# Substitutions in a nanobody directed at a bacterial stress responsive alpha-beta barrel domain protein

The starting design was a 117-residue nanobody modelled against a bacterial stress responsive alpha-beta barrel domain protein. All structures and effects on binding were computed, not measured. Residues are numbered sequentially along each chain, not by an antibody scheme.

Target sequence: MKKFVLLALSLSLAFMSSNSLADHHKKSSAKQSVYRHVVCFKFKDEATENQITAIEKAFAALPSKIKSITGYEWGTNVSPENLAQGYTHCFIVSFKNKKGLEAYLPHKDHKAFVEQLLPVLDKAFVIDFVAK

Starting nanobody: EVQLVESGGGLVQPGRSLTLSCAASGFKVLTYTMGWYRQAPGKQRELVAAINFMGTNYADSVKGRFTISRDNAKNSIYLQMNSLRPEDTALYYCAAKWLFDGDFEYWGQGTQVTVSS

All three binding loops rested on a helical part of the target. In CDR1, Lys28 lay against target Glu115, Leu30 against target Leu118 and Pro119, and Thr31 against target Val114, Glu115 and Leu118. Phe53 of CDR2 also met target Leu118. In CDR3, Trp98 touched target Lys111 and Val114, and Phe100 touched target Leu105 and His110. Every substitution was made in the nanobody, and each mutant was compared with its parent, the best design up to that point.

## 1. Phe53 to Val

Valine replaced Phe53, whose ring rested on target Leu118. The substitution probably left the nanobody binding less tightly, according to the prediction, and was not kept. No reliable pose emerged, but valine may have been too short to cover the leucine.

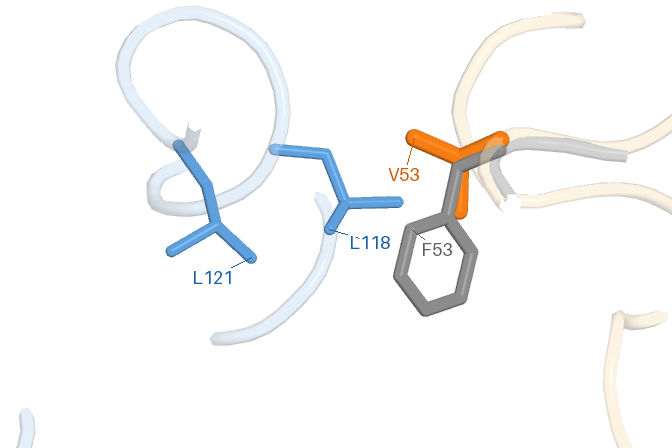
Phe53 to Val overlaid on the parent's pose, with the old side chain gray, the new one orange, and target Leu118 and Leu121 blue. Each close-up shows one of several predicted models, with close polar atoms joined by dashes; the description keeps to bonds found in a majority of the models.

## 2. Gly102 to Lys

Gly102 in CDR3, which had no stable target contact, became lysine. What this produced was tighter predicted binding, and the mutant became the parent. Lys102 made no stable contact either, but the pose shifted, and nanobody Phe53 now reached target Leu121 as well as Leu118. Replacing a flexible glycine may have acted indirectly by restricting the loop.

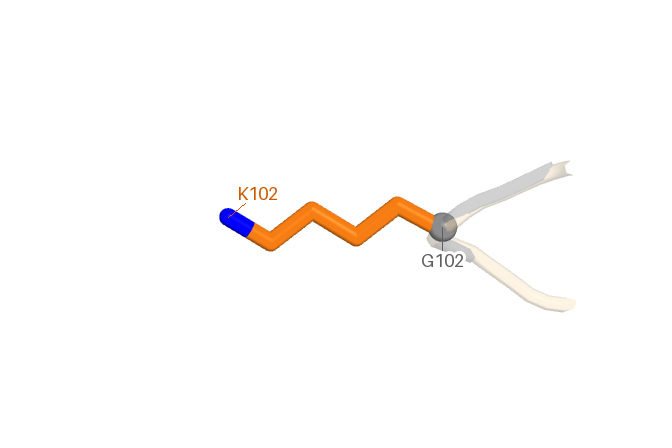
Gly102 to Lys, with the earlier nanobody overlaid on the new pose and no target residue near enough to draw.

## 3. Asn52 to Val, Phe53 to Leu, Leu99 to Ile

Of the three residues replaced, only Phe53 consistently touched the target, at Leu118 and Leu121. Our model estimated that the set greatly diminished binding, and the parent was retained. The mutant could not be placed with confidence. Loss of the aromatic ring was a plausible cause, though inseparable from the other changes.

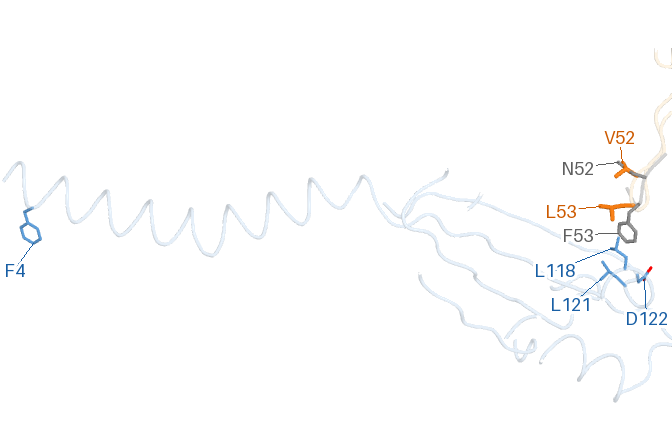
Phe53 to Leu and Asn52 to Val, with target Phe4, Leu118, Leu121 and Asp122.

## 4. Thr31 to Asn, Phe53 to Leu, Asn57 to Val

Leucine again replaced Phe53, now alongside changes to Thr31, which touched target Val114, Glu115 and Leu118, and to Asn57, which had no stable partner. With these present, the nanobody's hold was expected to loosen sharply, so they were dropped. No dependable pose was found. The more polar asparagine at position 31 may have compounded the loss of the ring.

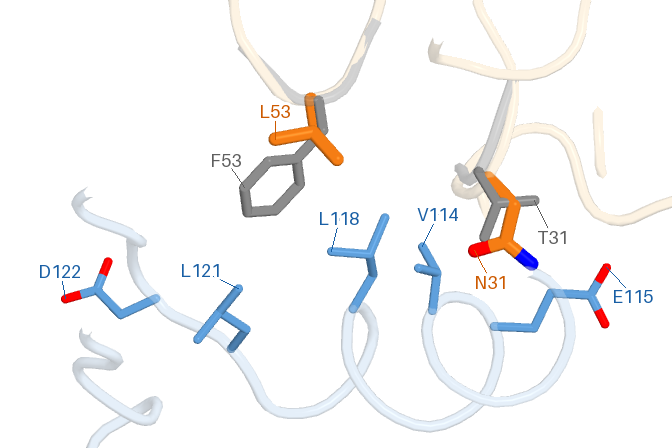
Thr31 to Asn and Phe53 to Leu on the parent's pose, with target Val114, Glu115, Leu118 and Leu121.

## 5. Thr31 to His, Asn52 to Val, Trp98 to Tyr

Thr31 and Trp98 shared target Val114, with Trp98 also meeting target Lys111, while Asn52 lacked a lasting contact. With all three substitutions in place, the target was predicted to be engaged far worse than by the parent, which was kept. The pose was uncertain. Histidine may have crowded the helix, or tyrosine covered too little of it.

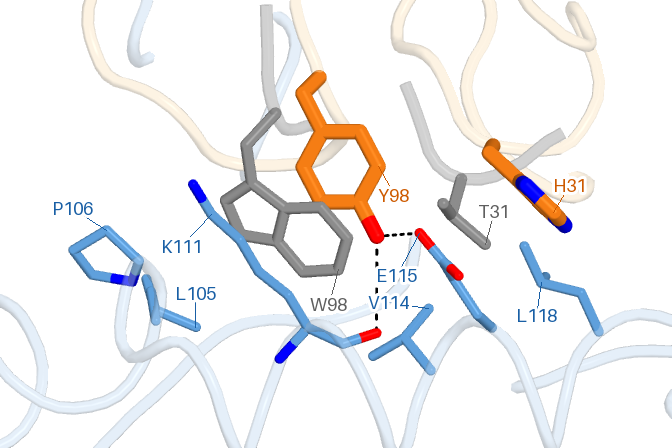
Trp98 to Tyr and Thr31 to His, with target Lys111, Val114, Glu115 and Leu118.

## 6. Asn57 to Ile

Isoleucine replaced Asn57, a CDR2 residue without a stable partner. In predicted binding the mutant roughly matched the parent, and it was not adopted. Ile57 found no partner either, and in the shifted pose nanobody Phe53 lost target Leu121, apparently at little cost.

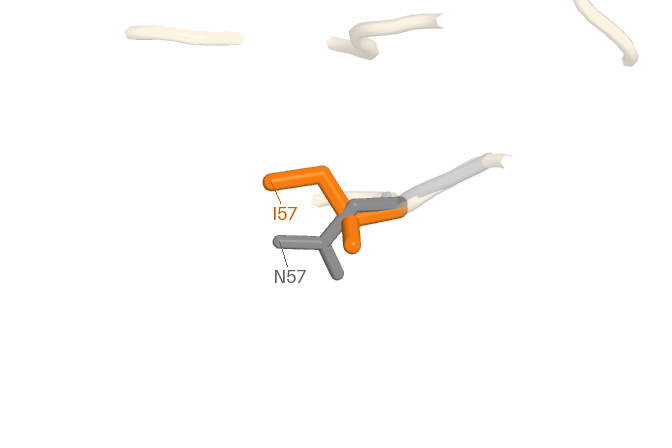
Asn57 to Ile, with the parent overlaid on the new pose and no target residue within drawing range.

## 7. Leu30 to Ile

Leu30, which lay against target Leu118 and Pro119, was exchanged for its isomer. The computed result was probably a less tightly bound nanobody, so leucine stayed. The pose moved, and Ile30 kept target Leu118 but lost Pro119. Branching nearer the backbone seemingly made it harder to span both.

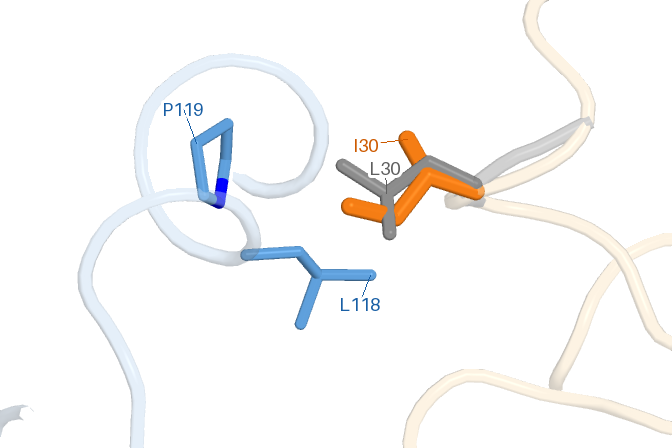
Leu30 to Ile beside target Leu118 and Pro119, with the parent overlaid on the new pose.

## 8. Asn57 to Asp

The unengaged Asn57 became negatively charged aspartate. What this produced in the model was essentially unaltered binding, and the parent remained. Asp57 met target Leu7 in a shifted pose, but a carboxylate presumably gained little from a hydrocarbon neighbour.

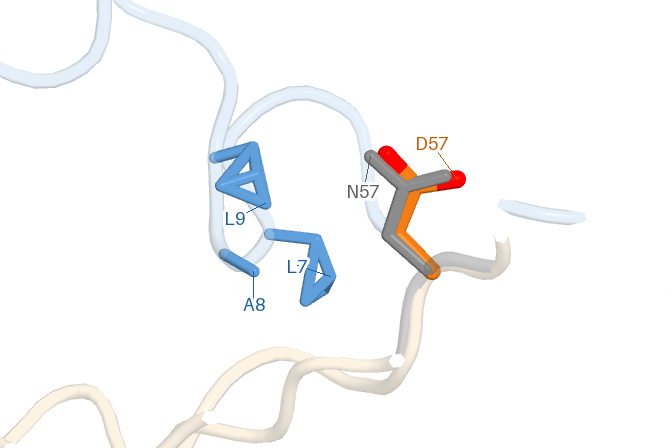
Asn57 to Asp near target Leu7, Ala8 and Leu9, with the parent overlaid on the new pose.

## 9. Phe53 to Met

Methionine replaced the ring that rested on target Leu118 and Leu121. Our model estimated that this severely reduced binding, and phenylalanine was retained. No trustworthy pose resulted. As with valine, hydrophobicity alone seemed insufficient, suggesting that these leucines suited a broad, rigid surface.

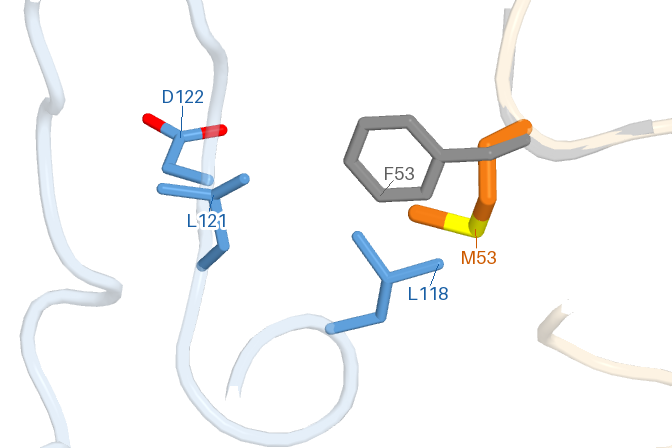
Phe53 to Met on the parent's pose, with target Leu118, Leu121 and Asp122.

## 10. Asn57 to Val

Asn57, still without a stable partner, was changed to valine on its own. With valine present, the nanobody's grip was expected to stay about the same, and the parent stood. The pose shifted without giving Val57 a lasting contact. The loss in mutant 4 therefore more likely arose at position 31, position 53 or both.

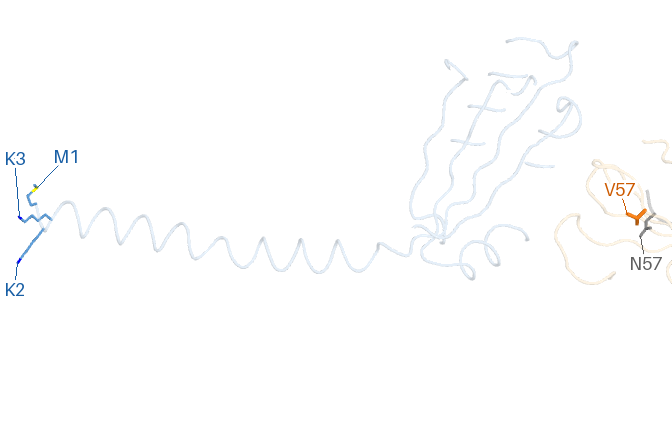
Asn57 to Val, with target Met1, Lys2 and Lys3.

## 11. Asn52 to Ile, Phe53 to Ile, Ala59 to Phe

Among these CDR2 residues, only Phe53 had stable partners, target Leu118 and Leu121. With the set in place, predicted engagement was far poorer than the parent's, and the mutant was discarded. It had no convincing pose. No single substitution could be blamed, although every mutant lacking a ring at position 53 had lost ground.

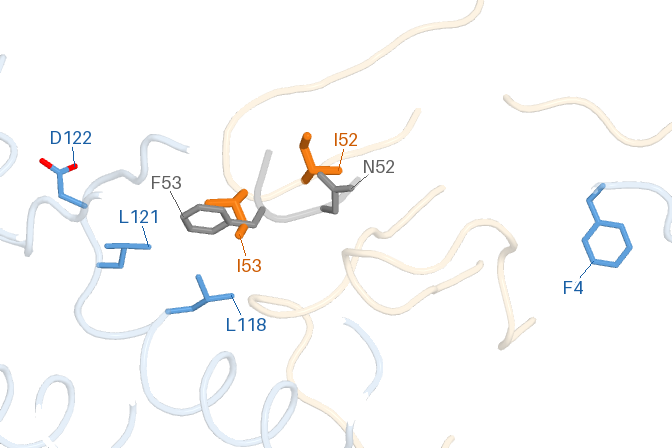
Phe53 to Ile and Asn52 to Ile, with target Phe4, Leu118, Leu121 and Asp122.

## 12. Thr31 to Ala, Phe53 to Trp, Asn57 to Lys

Thr31 had touched target Val114, Glu115 and Leu118, Phe53 had touched target Leu118 and Leu121, and Asn57 had been free. In predicted binding this set far outperformed the parent and was carried forward.

The nanobody took a different pose. Trp53 kept both target leucines and added Lys3 and the strand residues Asp122 and Lys123, while Ala31 retained only target Glu115. The larger indole plausibly bridged helix and strand, perhaps helped by the room alanine left. Lys57 made no stable contact.

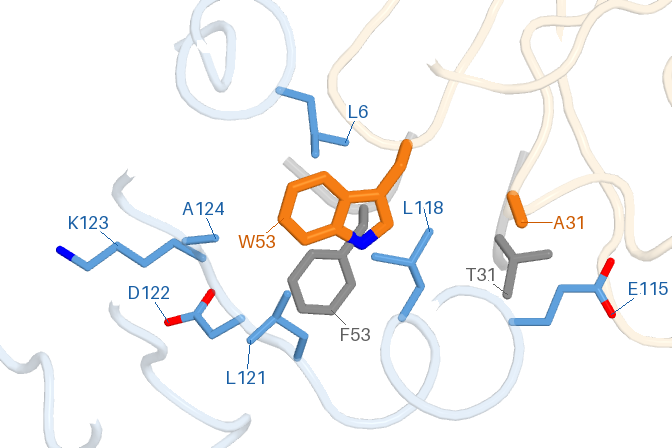
Phe53 to Trp and Thr31 to Ala, with target Glu115, Leu118, Leu121, Asp122 and Lys123.

## 13. Met54 to Gln, Asp101 to Glu, Glu105 to Lys

In the new parent, Met54 of CDR2 lay against target Phe4 and Leu7, whereas Asp101 and Glu105 of CDR3 had no stable partners. By the prediction, the mutant probably bound about as tightly, and it was not kept. In a shifted pose, Gln54 only grazed target Leu7 and Ser10, so the methionine's packing was apparently dispensable or compensated.

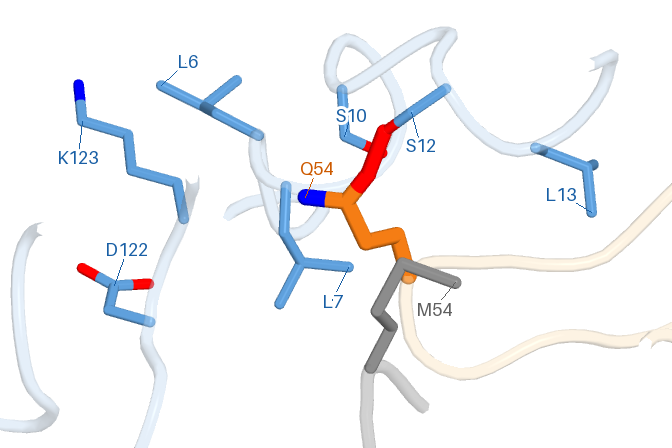
Met54 to Gln, with target Leu6, Leu7, Ser10 and Asp122.

## 14. Trp53 to Phe

Trp53, which touched target Lys3, Leu118, Leu121, Asp122 and Lys123, reverted to phenylalanine. What the reversion produced was weaker predicted binding, and tryptophan stayed. Phe53 met only target Leu7 and Leu118. This isolated a contribution from tryptophan to mutant 12, most likely through its reach to the strand.

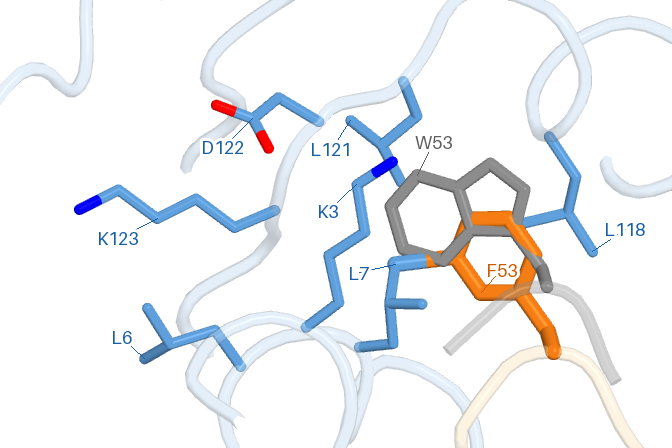
Trp53 to Phe, with target Lys3, Leu7, Leu118, Leu121, Asp122 and Lys123.

## 15. Thr33 to Ile, Lys57 to Asn, Glu105 to Asp

None of the replaced residues consistently touched the target. Our model estimated that the set diminished binding, and the parent was retained. The new residues were equally unengaged, while target Leu105 gained a hydrogen bond from nanobody Trp98 to its backbone and a contact with nanobody Phe100. The contacts did not explain the loss.

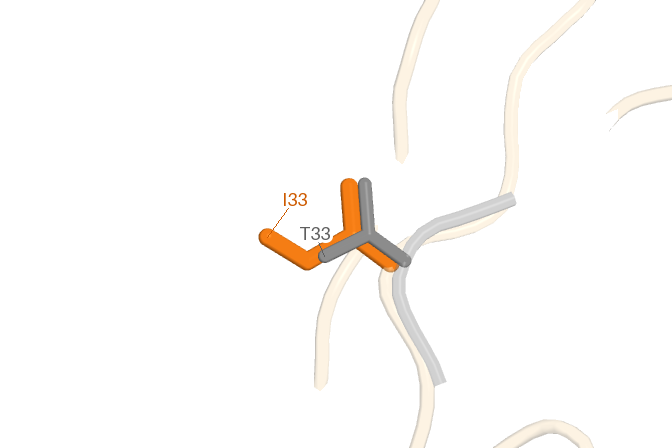
Thr33 to Ile, with no target residue close enough to show.

## 16. Asn52 to Arg, Met54 to Gln, Asp101 to Glu

Met54 rested on target Phe4 and Leu7, while Asn52 and Asp101 lacked stable partners. Provided all three substitutions were present, the nanobody's hold was expected to tighten, and this mutant became the parent.

Gln54 formed a hydrogen bond to the backbone of target Asp122, Arg52 brushed target Leu6, and Glu101 brushed target Pro106. The bond may have secured CDR2 against the strand. Mutant 13 had carried Gln54 and Glu101 without that bond or a gain, so the benefit seemed to depend on adding Arg52 or retaining the nanobody's Glu105.

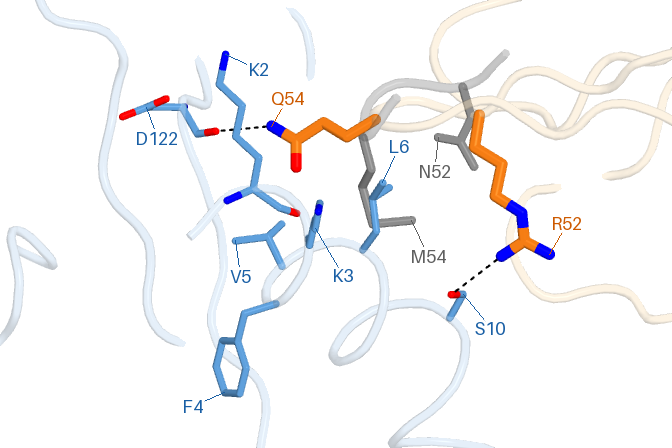
Met54 to Gln and Asn52 to Arg, with target Phe4, Leu6 and Asp122.

## 17. Lys28 to Arg, Ala31 to Leu, Arg52 to Met

Lys28 and Ala31 both lay against target Glu115, to which the Lys28 backbone also hydrogen-bonded, and Arg52 grazed target Leu6. With the substitutions in place, the target was predicted to be engaged much less well, and they were rejected.

Leu31 touched target Glu115 and Leu118, but the pose shifted, Arg28 and Met52 had no stable contacts, and nanobody Leu30 lost target Pro119. Added bulk at position 31 may have displaced CDR1, though its effect was not isolated.

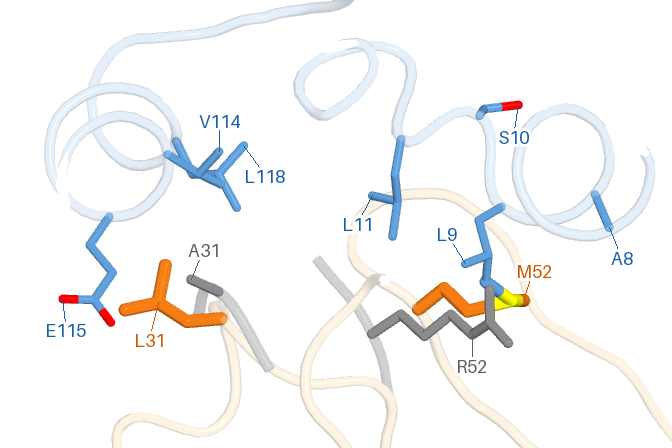
Ala31 to Leu and Arg52 to Met, with target Leu9, Ser10, Val114, Glu115 and Leu118.

## 18. Lys28 to Thr, Gln54 to Leu, Trp98 to Tyr

Lys28 engaged target Glu115, Gln54 bonded to target Asp122, and Trp98 covered target Lys111 and Val114. In predicted binding the mutant fell far short of the parent and was set aside.

Thr28 scarcely reached target Glu115, and Tyr98 kept only target Lys111. Leu54, whose side chain cannot hydrogen-bond, merely skimmed target Lys2 and Asp122. All three loops lost contact, and any of them could have contributed.

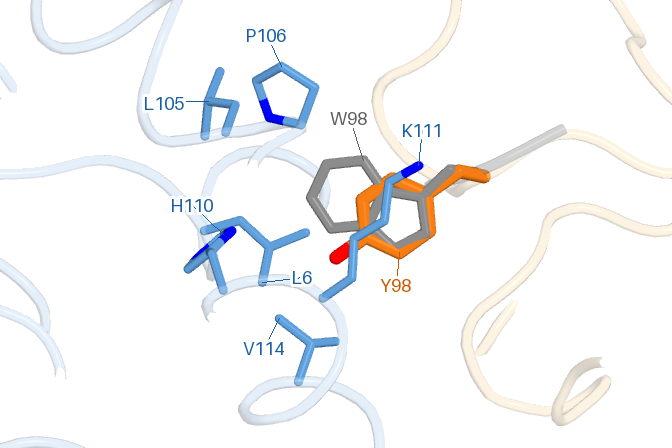
Trp98 to Tyr, with target Leu105, His110, Lys111 and Val114.

## The final design and the target's preferences

Mutant 16 was the best design overall, with far better predicted binding than the start and an interface modelled with moderate confidence. It carried Thr31 to Ala, Asn52 to Arg, Phe53 to Trp, Met54 to Gln, Asn57 to Lys, Asp101 to Glu and Gly102 to Lys.

Final nanobody: EVQLVESGGGLVQPGRSLTLSCAASGFKVLAYTMGWYRQAPGKQRELVAAIRWQGTKYADSVKGRFTISRDNAKNSIYLQMNSLRPEDTALYYCAAKWLFEKDFEYWGQGTQVTVSS

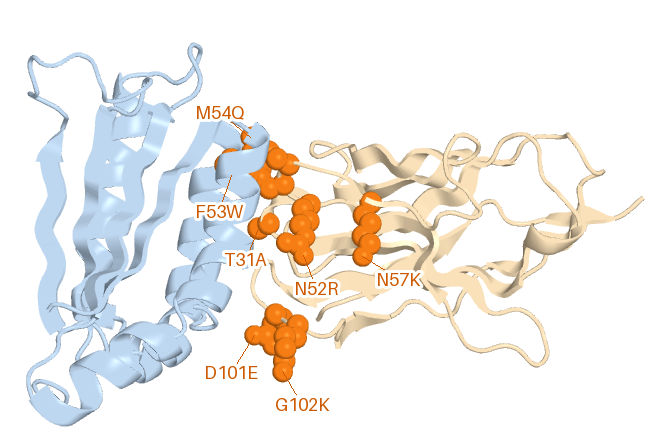
The final complex, with the target pale blue, the nanobody pale orange, and side chains that differ from the start as orange spheres.

The predictions most clearly favored a large aromatic residue at nanobody position 53, where tryptophan spanned target Leu118, Leu121, Asp122 and Lys123. They also preferred leucine to isoleucine at position 30, over target Leu118 and Pro119. Evidence from combined substitutions supported Lys28 and a small residue at position 31 beside target Glu115, a hydrogen-bonding Gln54 at the backbone of target Asp122, and Trp98 over target Lys111 and Val114. Nanobody Phe100 met target His110 but was never varied. Outside the stable contacts, lysine was favored over glycine at position 102, and position 57 tolerated varied chemistry.

The changes to avoid, on these predictions, were non-aromatic residues at position 53 and, less certainly, larger residues at position 31 or a smaller ring at position 98. The favored nanobody kept CDR1 and CDR3 seated on the helical surface while CDR2 reached across to the adjoining strand.